Interviewer: The target is the C-type lysozyme inhibitor domain-containing protein from Moraxella lincolnii.

Target sequence: MKNLTKLIIATPAVALLAACATTPPVATTVGQIESFTCENDANVNAQYATNGDWANLTITMPELGLDNQAVTLKNAVTASGMRFVNDTNPNSTYEWHTKGDIGILSIVATDGNEYSVSCQK

Starting nanobody: EVQLVESGGGLVQPGGSLRLSCAASGVTSSDYLMGWFRQAPGKGREFVATHSTRYGSVRTNYADSVKGRFTISRDNAGNSVYLQMNSLRAEDTAVYYCLFLKYVSLPVPDLYIYWGQGTQVTVSS

Predicted structure:
């Protein structure tokens, strides 16, 4: 006569790491708005994500009939400075390339032509 | 490598005129922007005027504070830019810097910026 009683210790599956460490990084922090004066009576107000992933531009460019046009651009490859691109429309591409106090705004407009202005802070 | 040499600065009375020159060397194309910025003591660098031949057309731009008094031009060879400064005022006193700017898309997009060493303009009675 033998009764072997196994004590089954239910180990609690502790998913403690997910609950303890889920504070998201502050990816929503943005820099101050930087104002640029441009050629041809254009201007650009730029606000950058502090992680460098995107820029929010407000563009006035009378040559193209833009008046406080808001656009968000993604970080893009460059050899120096910072470069941002919005190409979500194949007939309208925005490019913003900055280095020091200088920026270049380039737009491929719906007419297929490229329009570009030099800007400074 | 582009090198910029400014000249033509000096001391002038209010209402006087000066002509600044900037000679660029090491330039390998004609599709670029040149211009002038200035910096007064204790202030940031301020846009004055630009001359661009980008995209096959000539464009000039001026800060509001100098419109009608200053004229930017470029020689036919494209290697020198000039700033004719008329009706000079005390507030035009600054170091004037030449700017050279070129955007390239290949092989990797880049923005080339070169500054001169500056030329002093002093407007004083």
């Amino acid at each position: 006569m033998k009764n072997l009683t196994k004590l089954i210790i239910a180990t609690p599956a502790v998913a403690l790491l997910a609950a303890c460490a889920t504070t998201p990084p502050v990816a929503t922090t943005v820099g101050q708005i930087e104002s640029f004066t441009c050629e041809n009576d254009a201007n650009v107000n730029a606000q950058y994500a502090t992680n460098g992933d995107w820029a929010n531009l407000t563009i006035t460019m009378p040559e193209l009939g833009l008046d406080n046009q808001a656009v968000t651009l993604k970080n893009a490859v460059t050899a120096s400075g910072m470069r941002f691109v919005n190409d979500t429309n194949p007939n309208s591409t925005y490019e913003w390339h900055t280095k020091g106090d200088i920026g270049i705004l380039s737009i491929v407009a719906t007419d297929g032509n490229e329009y570009s202005v030099s800007c400074q802070k | 490598e582009v090198q910029l040499v400014e000249s033509g600065g000096g001391l002038v009375q209010p209402g006087g005129s000066l002509r600044l020159s900037c000679a660029a060397s090491g330039v390998t194309s004609s599709d670029y922007l040149m211009g002038w910025f200035r910096q007064a003591p204790g202030k940031g660098r301020e846009f004055v005027a630009t001359h661009s031949t980008r995209y096959g057309s000539v464009r000039t731009n001026y800060a509001d504070s100098v419109k009608g008094r200053f004229t930017i031009s470029r020689d036919n060879a494209g290697n020198s830019v000039y700033l004719q400064m008329n009706s000079l005022r005390a507030e035009d006193t600054a170091v004037y810097y030449c700017l050279f700017l070129k955007y390239v898309s290949l092989p990797v997009p880049d923005l080339y910026i070169y500054w001169g060493q500056g030329t002093q303009v002093t407007v004083s009675s």

Designer: Every structure and outcome here is a computed prediction, with no experimental confirmation.

Interviewer: Numbering sequentially along each chain, the first design swaps Y to E at position 103 and I to T at position 113, in the binder's CDR3 loop. Y103 hydrogen-bonds to target E95 and rests against H97, while I113 touches target K99 and I102. If built, would it beat the starting design?

Designer: Probably not; it would fall far short, with no reliable binding pose predicted. A glutamate may repel target E95, and threonine offers less nonpolar surface, but their effects can't be separated.

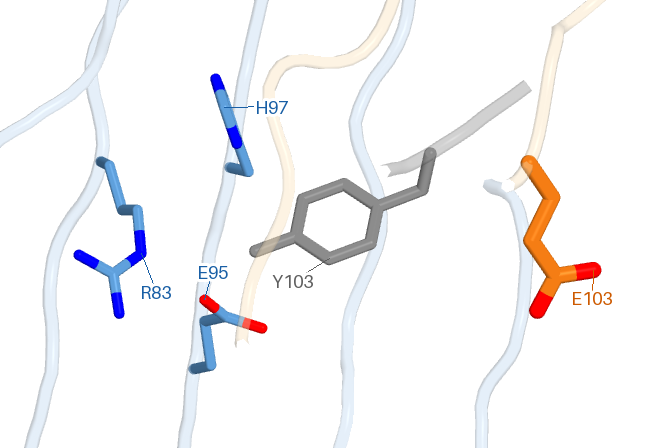
Y to E at position 103, overlaid on the starting pose, with the old side chain gray, the new one orange and target R83, E95 and H97 blue. Each close-up shows one of several predicted models, with close polar atoms joined by dashes; some don't hold up in repeat predictions, and the text doesn't count them.

Interviewer: Next is S to R at position 105, a CDR3 serine with no lasting target contact. Is this a stronger binder?

Designer: Yes, it is predicted to be stronger and becomes the baseline. The arginine forms salt bridges with target E95 and E114, which likely outweigh the nearby positive charge of target R83.

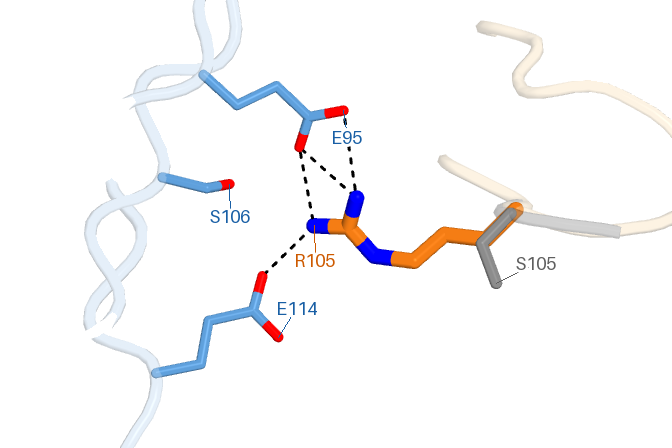
S to R at position 105, with target E95, S106 and E114.

Interviewer: Binder Y103 now lies against target E95 and H97, hydrogen-bonding to both. What's your verdict on Y to F at position 103?

Designer: Unfavourable; predicted binding goes down. Phenylalanine only grazes those residues, suggesting that the tyrosine hydroxyl is useful while it has these partners.

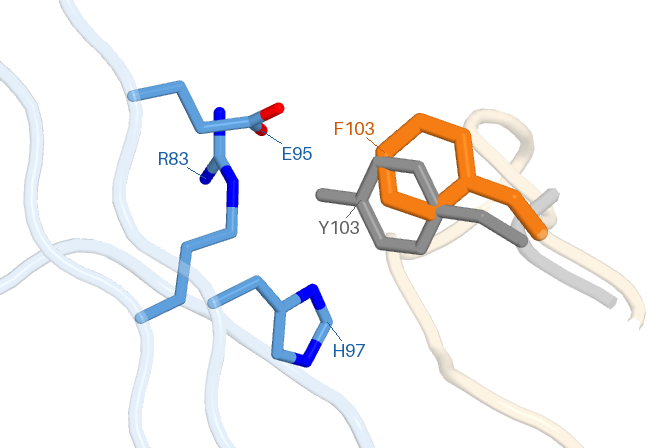
Y to F at position 103, with target R83, E95 and H97.

Interviewer: Take P to H at position 109 with L to Q at position 111, both in CDR3. P109 touches target R83, and its backbone bonds to T78 and A79. L111 sits against target H97, K99 and I104, its backbone bonding to K99. Would this beat the baseline?

Designer: Probably not; it should be far weaker, and no dependable pose emerges. Losing proline's rigidity or leucine's nonpolar packing could each unsettle the loop.

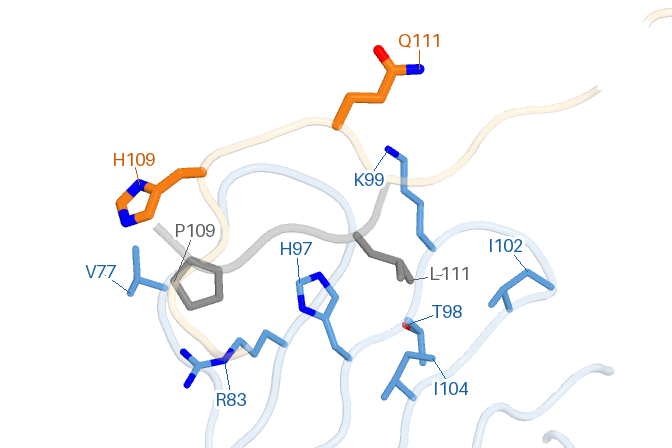
P to H at position 109 and L to Q at position 111, overlaid on the baseline pose near target R83, H97, K99 and I104.

Interviewer: Now S to T at position 52, in CDR2, with Y to V at position 112, in CDR3. S52 just brushes target E39, and Y112 has no consistent contact. Is binding stronger?

Designer: Yes, stronger in the prediction, and both swaps join the baseline. T52 hydrogen-bonds to target E39 and S118, perhaps because its methyl helps orient the hydroxyl, while V112 grazes target K99. Either swap could be responsible. Meanwhile, binder Y103 loses its hydrogen bonds to target E95 and H97.

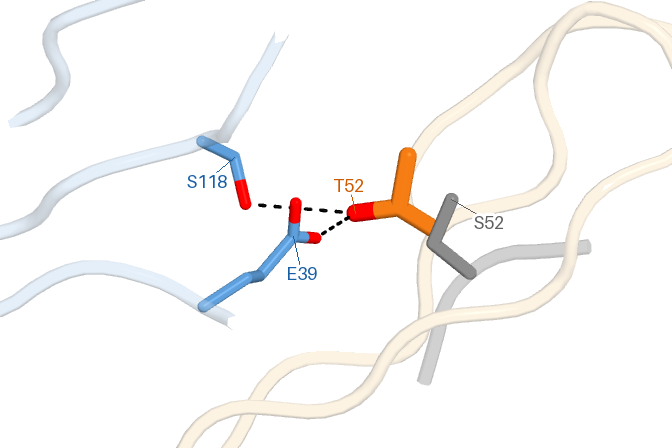
S to T at position 52, with target E39 and S118.

Interviewer: How do you judge L to R at position 99 with R to L at position 105? In CDR3, L99 lightly touches target I102, and R105 pairs with target E114.

Designer: Very unfavourable; computed binding drops sharply. Binder R99 meets target I102 and hydrogen-bonds to Q120, but binder L105 has no regular partner. The lost salt bridge may hurt, as may placing a charge beside a nonpolar residue.

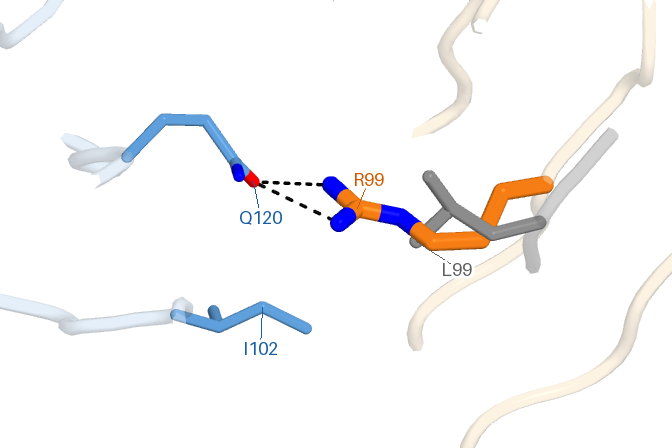
L to R at position 99, with target I102 and Q120.

Interviewer: Consider Y to S at position 55 with P to V at position 109. Y55, in CDR2, leans on target E114 and hydrogen-bonds to it; P109 holds target T78, A79 and R83. Would this design outdo the baseline?

Designer: Probably not; it would trail badly. S55 loses touch with the target, while V109 keeps proline's contacts. The cost could lie in the smaller side chain at 55, a looser CDR3, or both.

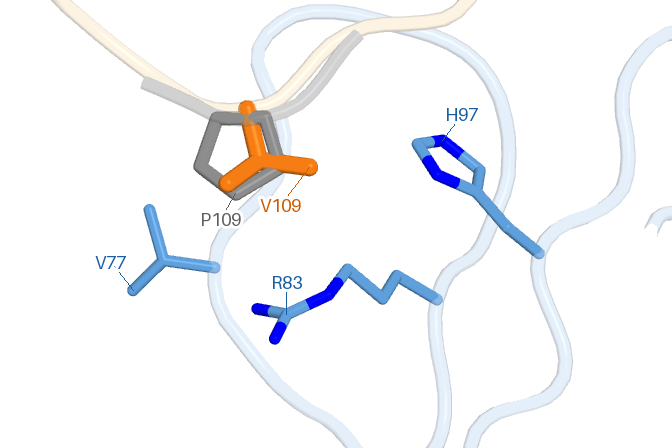
P to V at position 109, with target V77, R83 and H97.

Interviewer: In CDR3, L101 rests on target I102. Does L to F at position 101 make a stronger binder?

Designer: No, it is predicted to be far weaker. Phenylalanine reaches target I102, I104 and S118, so the contacts don't explain the drop. The ring may simply be too bulky here.

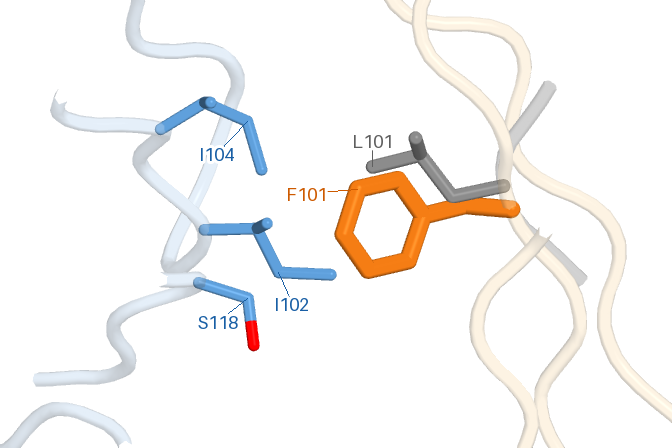
L to F at position 101, with target I102, I104 and S118.

Interviewer: What's the verdict on Y to R at position 55, replacing the tyrosine bonded to target E114?

Designer: Neutral; modelled binding is about flat, and the baseline stays. Arginine makes no lasting contact despite the nearby acid, which suggests that tyrosine's bond is dispensable.

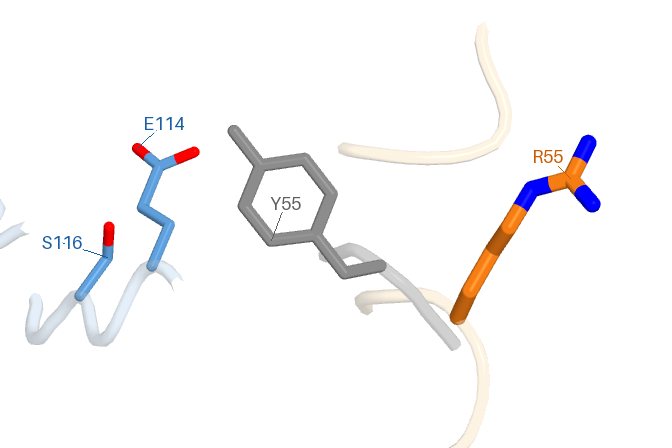
Y to R at position 55, with target E114 and S116.

Interviewer: Then Y to T at position 55 with L to Q at position 111. Y55 contacts target E114, and L111 nestles among target H97, T98, K99 and I104. If built, would it beat the baseline?

Designer: Probably not; it would be far behind, with no trustworthy pose. Since position 55 tolerates arginine, I suspect the polar glutamine in leucine's niche, though that swap never appears alone.

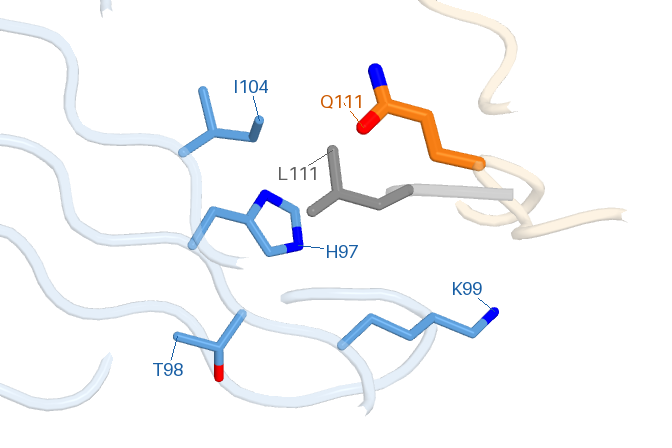
L to Q at position 111, overlaid on the baseline pose near target H97, T98, K99 and I104.

Interviewer: Binder Y103 now rests on target I104. Does Y to I at position 103 strengthen binding?

Designer: No, it is predicted to be roughly equivalent, so tyrosine stays. Isoleucine makes no persistent contact, and binder Y55 loses its bond to target E114. Tyrosine at 103 apparently adds little in this baseline.

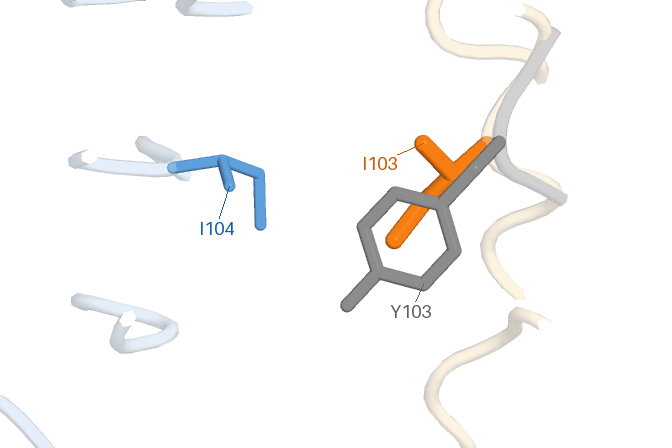
Y to I at position 103, with target I104.

Interviewer: In CDR3, D110 touches target A79 and hydrogen-bonds to the backbone and side chain of S80. Your verdict on D to T at position 110?

Designer: Unfavourable; expected binding falls steeply. Threonine still touches target A79 but loses the bonds to S80. Its hydroxyl probably can't stand in for the carboxylate.

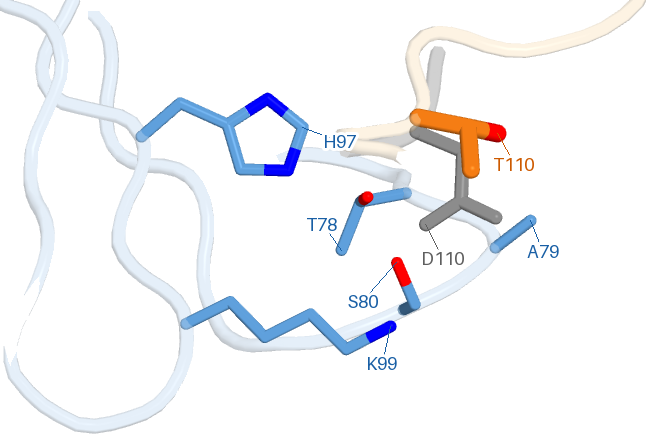
D to T at position 110, with target T78, A79 and S80.

Interviewer: Would P to S at position 109 beat the baseline? That's the proline against target T78, A79 and R83.

Designer: Probably not; it would fall short. Serine keeps those contacts, though binder Y55 loses its bond to target E114 and other contacts form elsewhere. Proline may help by holding the backbone in its binding shape.

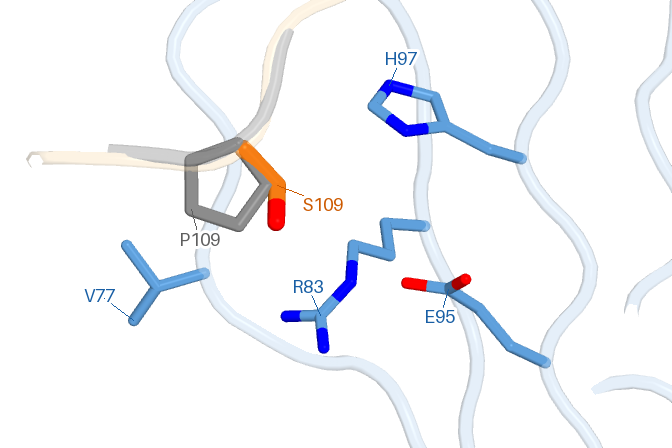
P to S at position 109, with target V77, R83, E95 and H97.

Interviewer: And D to H at position 110, replacing the aspartate bonded to target S80? Is that stronger?

Designer: No, far weaker by prediction. Histidine keeps contact with target A79 but loses the S80 bonds, and a new backbone bond from binder L111 to target S80 doesn't compensate. As with threonine, the missing carboxylate seems decisive.

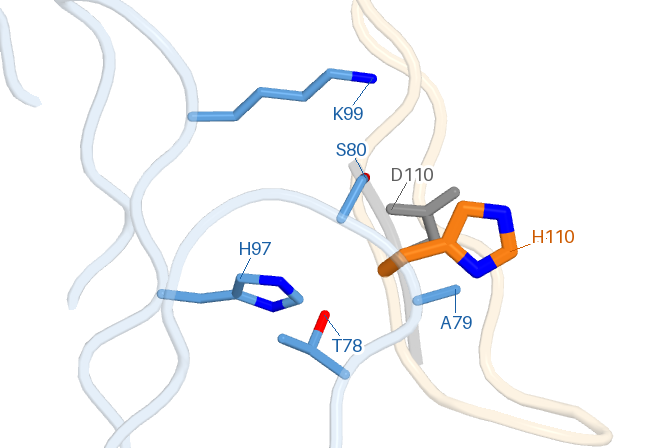
D to H at position 110, with target T78, A79 and S80.

Interviewer: How do you rate V to T at position 58, in CDR2, with V to Y at position 112? V58 has no stable contact, and V112 skims target K99.

Designer: Unfavourable; computed binding goes far down. Neither new residue steadily touches the target, so direct contacts don't explain it. Other contacts shift, with binder R59 no longer resting on target E39, hinting at an indirect effect of either swap.

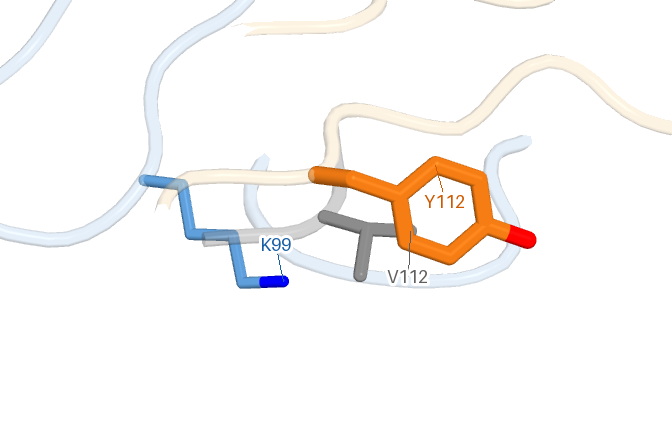
V to Y at position 112, with target K99.

Interviewer: Y to F at position 103 comes up again, now with the tyrosine against target I104. Would it beat this baseline?

Designer: Most likely, yes, and it becomes the baseline. Phenylalanine keeps the contact with target I104. In the earlier baseline this swap costs hydrogen bonds, but here the hydroxyl has no target partner, so removing it may avoid burying an unpaired polar group.

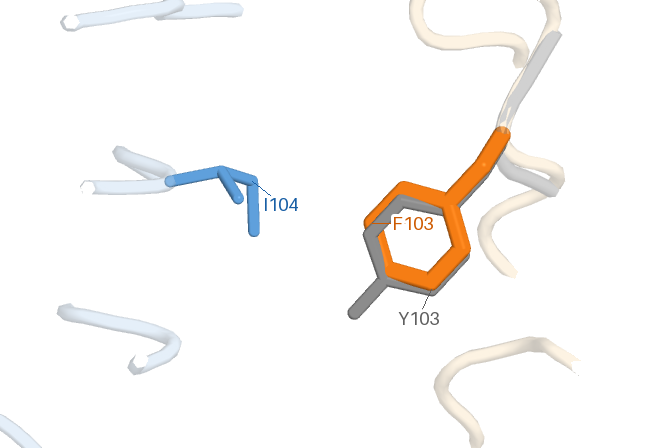
Y to F at position 103, with target I104.

Interviewer: Is L to I at position 111 stronger? The leucine fits against target H97, T98, K99 and I104.

Designer: No, it is predicted to be much weaker. Isoleucine loses target T98 while keeping the rest, including the backbone bond to K99, and binder Y55 slips off target S116. Branching closer to the backbone probably fits this niche poorly.

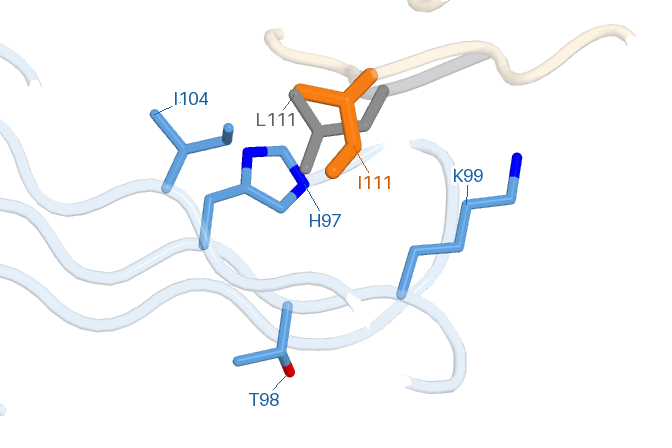
L to I at position 111, with target H97, T98, K99 and I104.

Interviewer: Which design is best overall?

Designer: The one carrying S to T at position 52, Y to F at position 103, S to R at position 105 and Y to V at position 112. It is predicted to bind far better than the start, with a confidently modelled interface.

Its sequence: EVQLVESGGGLVQPGGSLRLSCAASGVTSSDYLMGWFRQAPGKGREFVATHTTRYGSVRTNYADSVKGRFTISRDNAGNSVYLQMNSLRAEDTAVYYCLFLKFVRLPVPDLVIYWGQGTQVTVSS

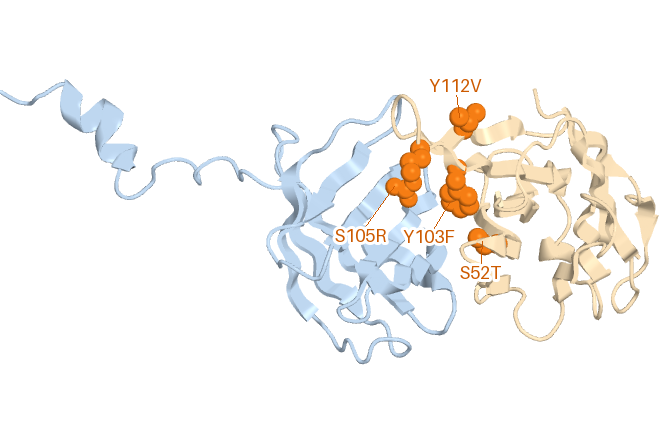
The final complex, with the target pale blue, the binder pale orange and side chains that differ from the start as orange spheres.

Interviewer: What does this target want from a binder?

Designer: The predictions favour a precisely shaped CDR3: a rigid proline at 109 beside target T78 and A79, an aspartate at 110 bonding to target S80, and a leucine at 111 among target H97, T98, K99 and I104. Leucine suits position 101, against target I102. Phenylalanine suits 103, against target I104, once tyrosine's hydrogen bonds there are gone.

They also favour arginine at 105, near target E95 and E114, although its salt bridges don't persist in the final model. Threonine at 52, bonding to target E39 and S118, is favoured together with valine at 112.

On these predictions, avoid phenylalanine at 101, replacing the proline at 109 or the aspartate at 110, and even a change as mild as isoleucine at 111. Fit appears to matter more than extra contact, and a swap's value can reverse when other residues change.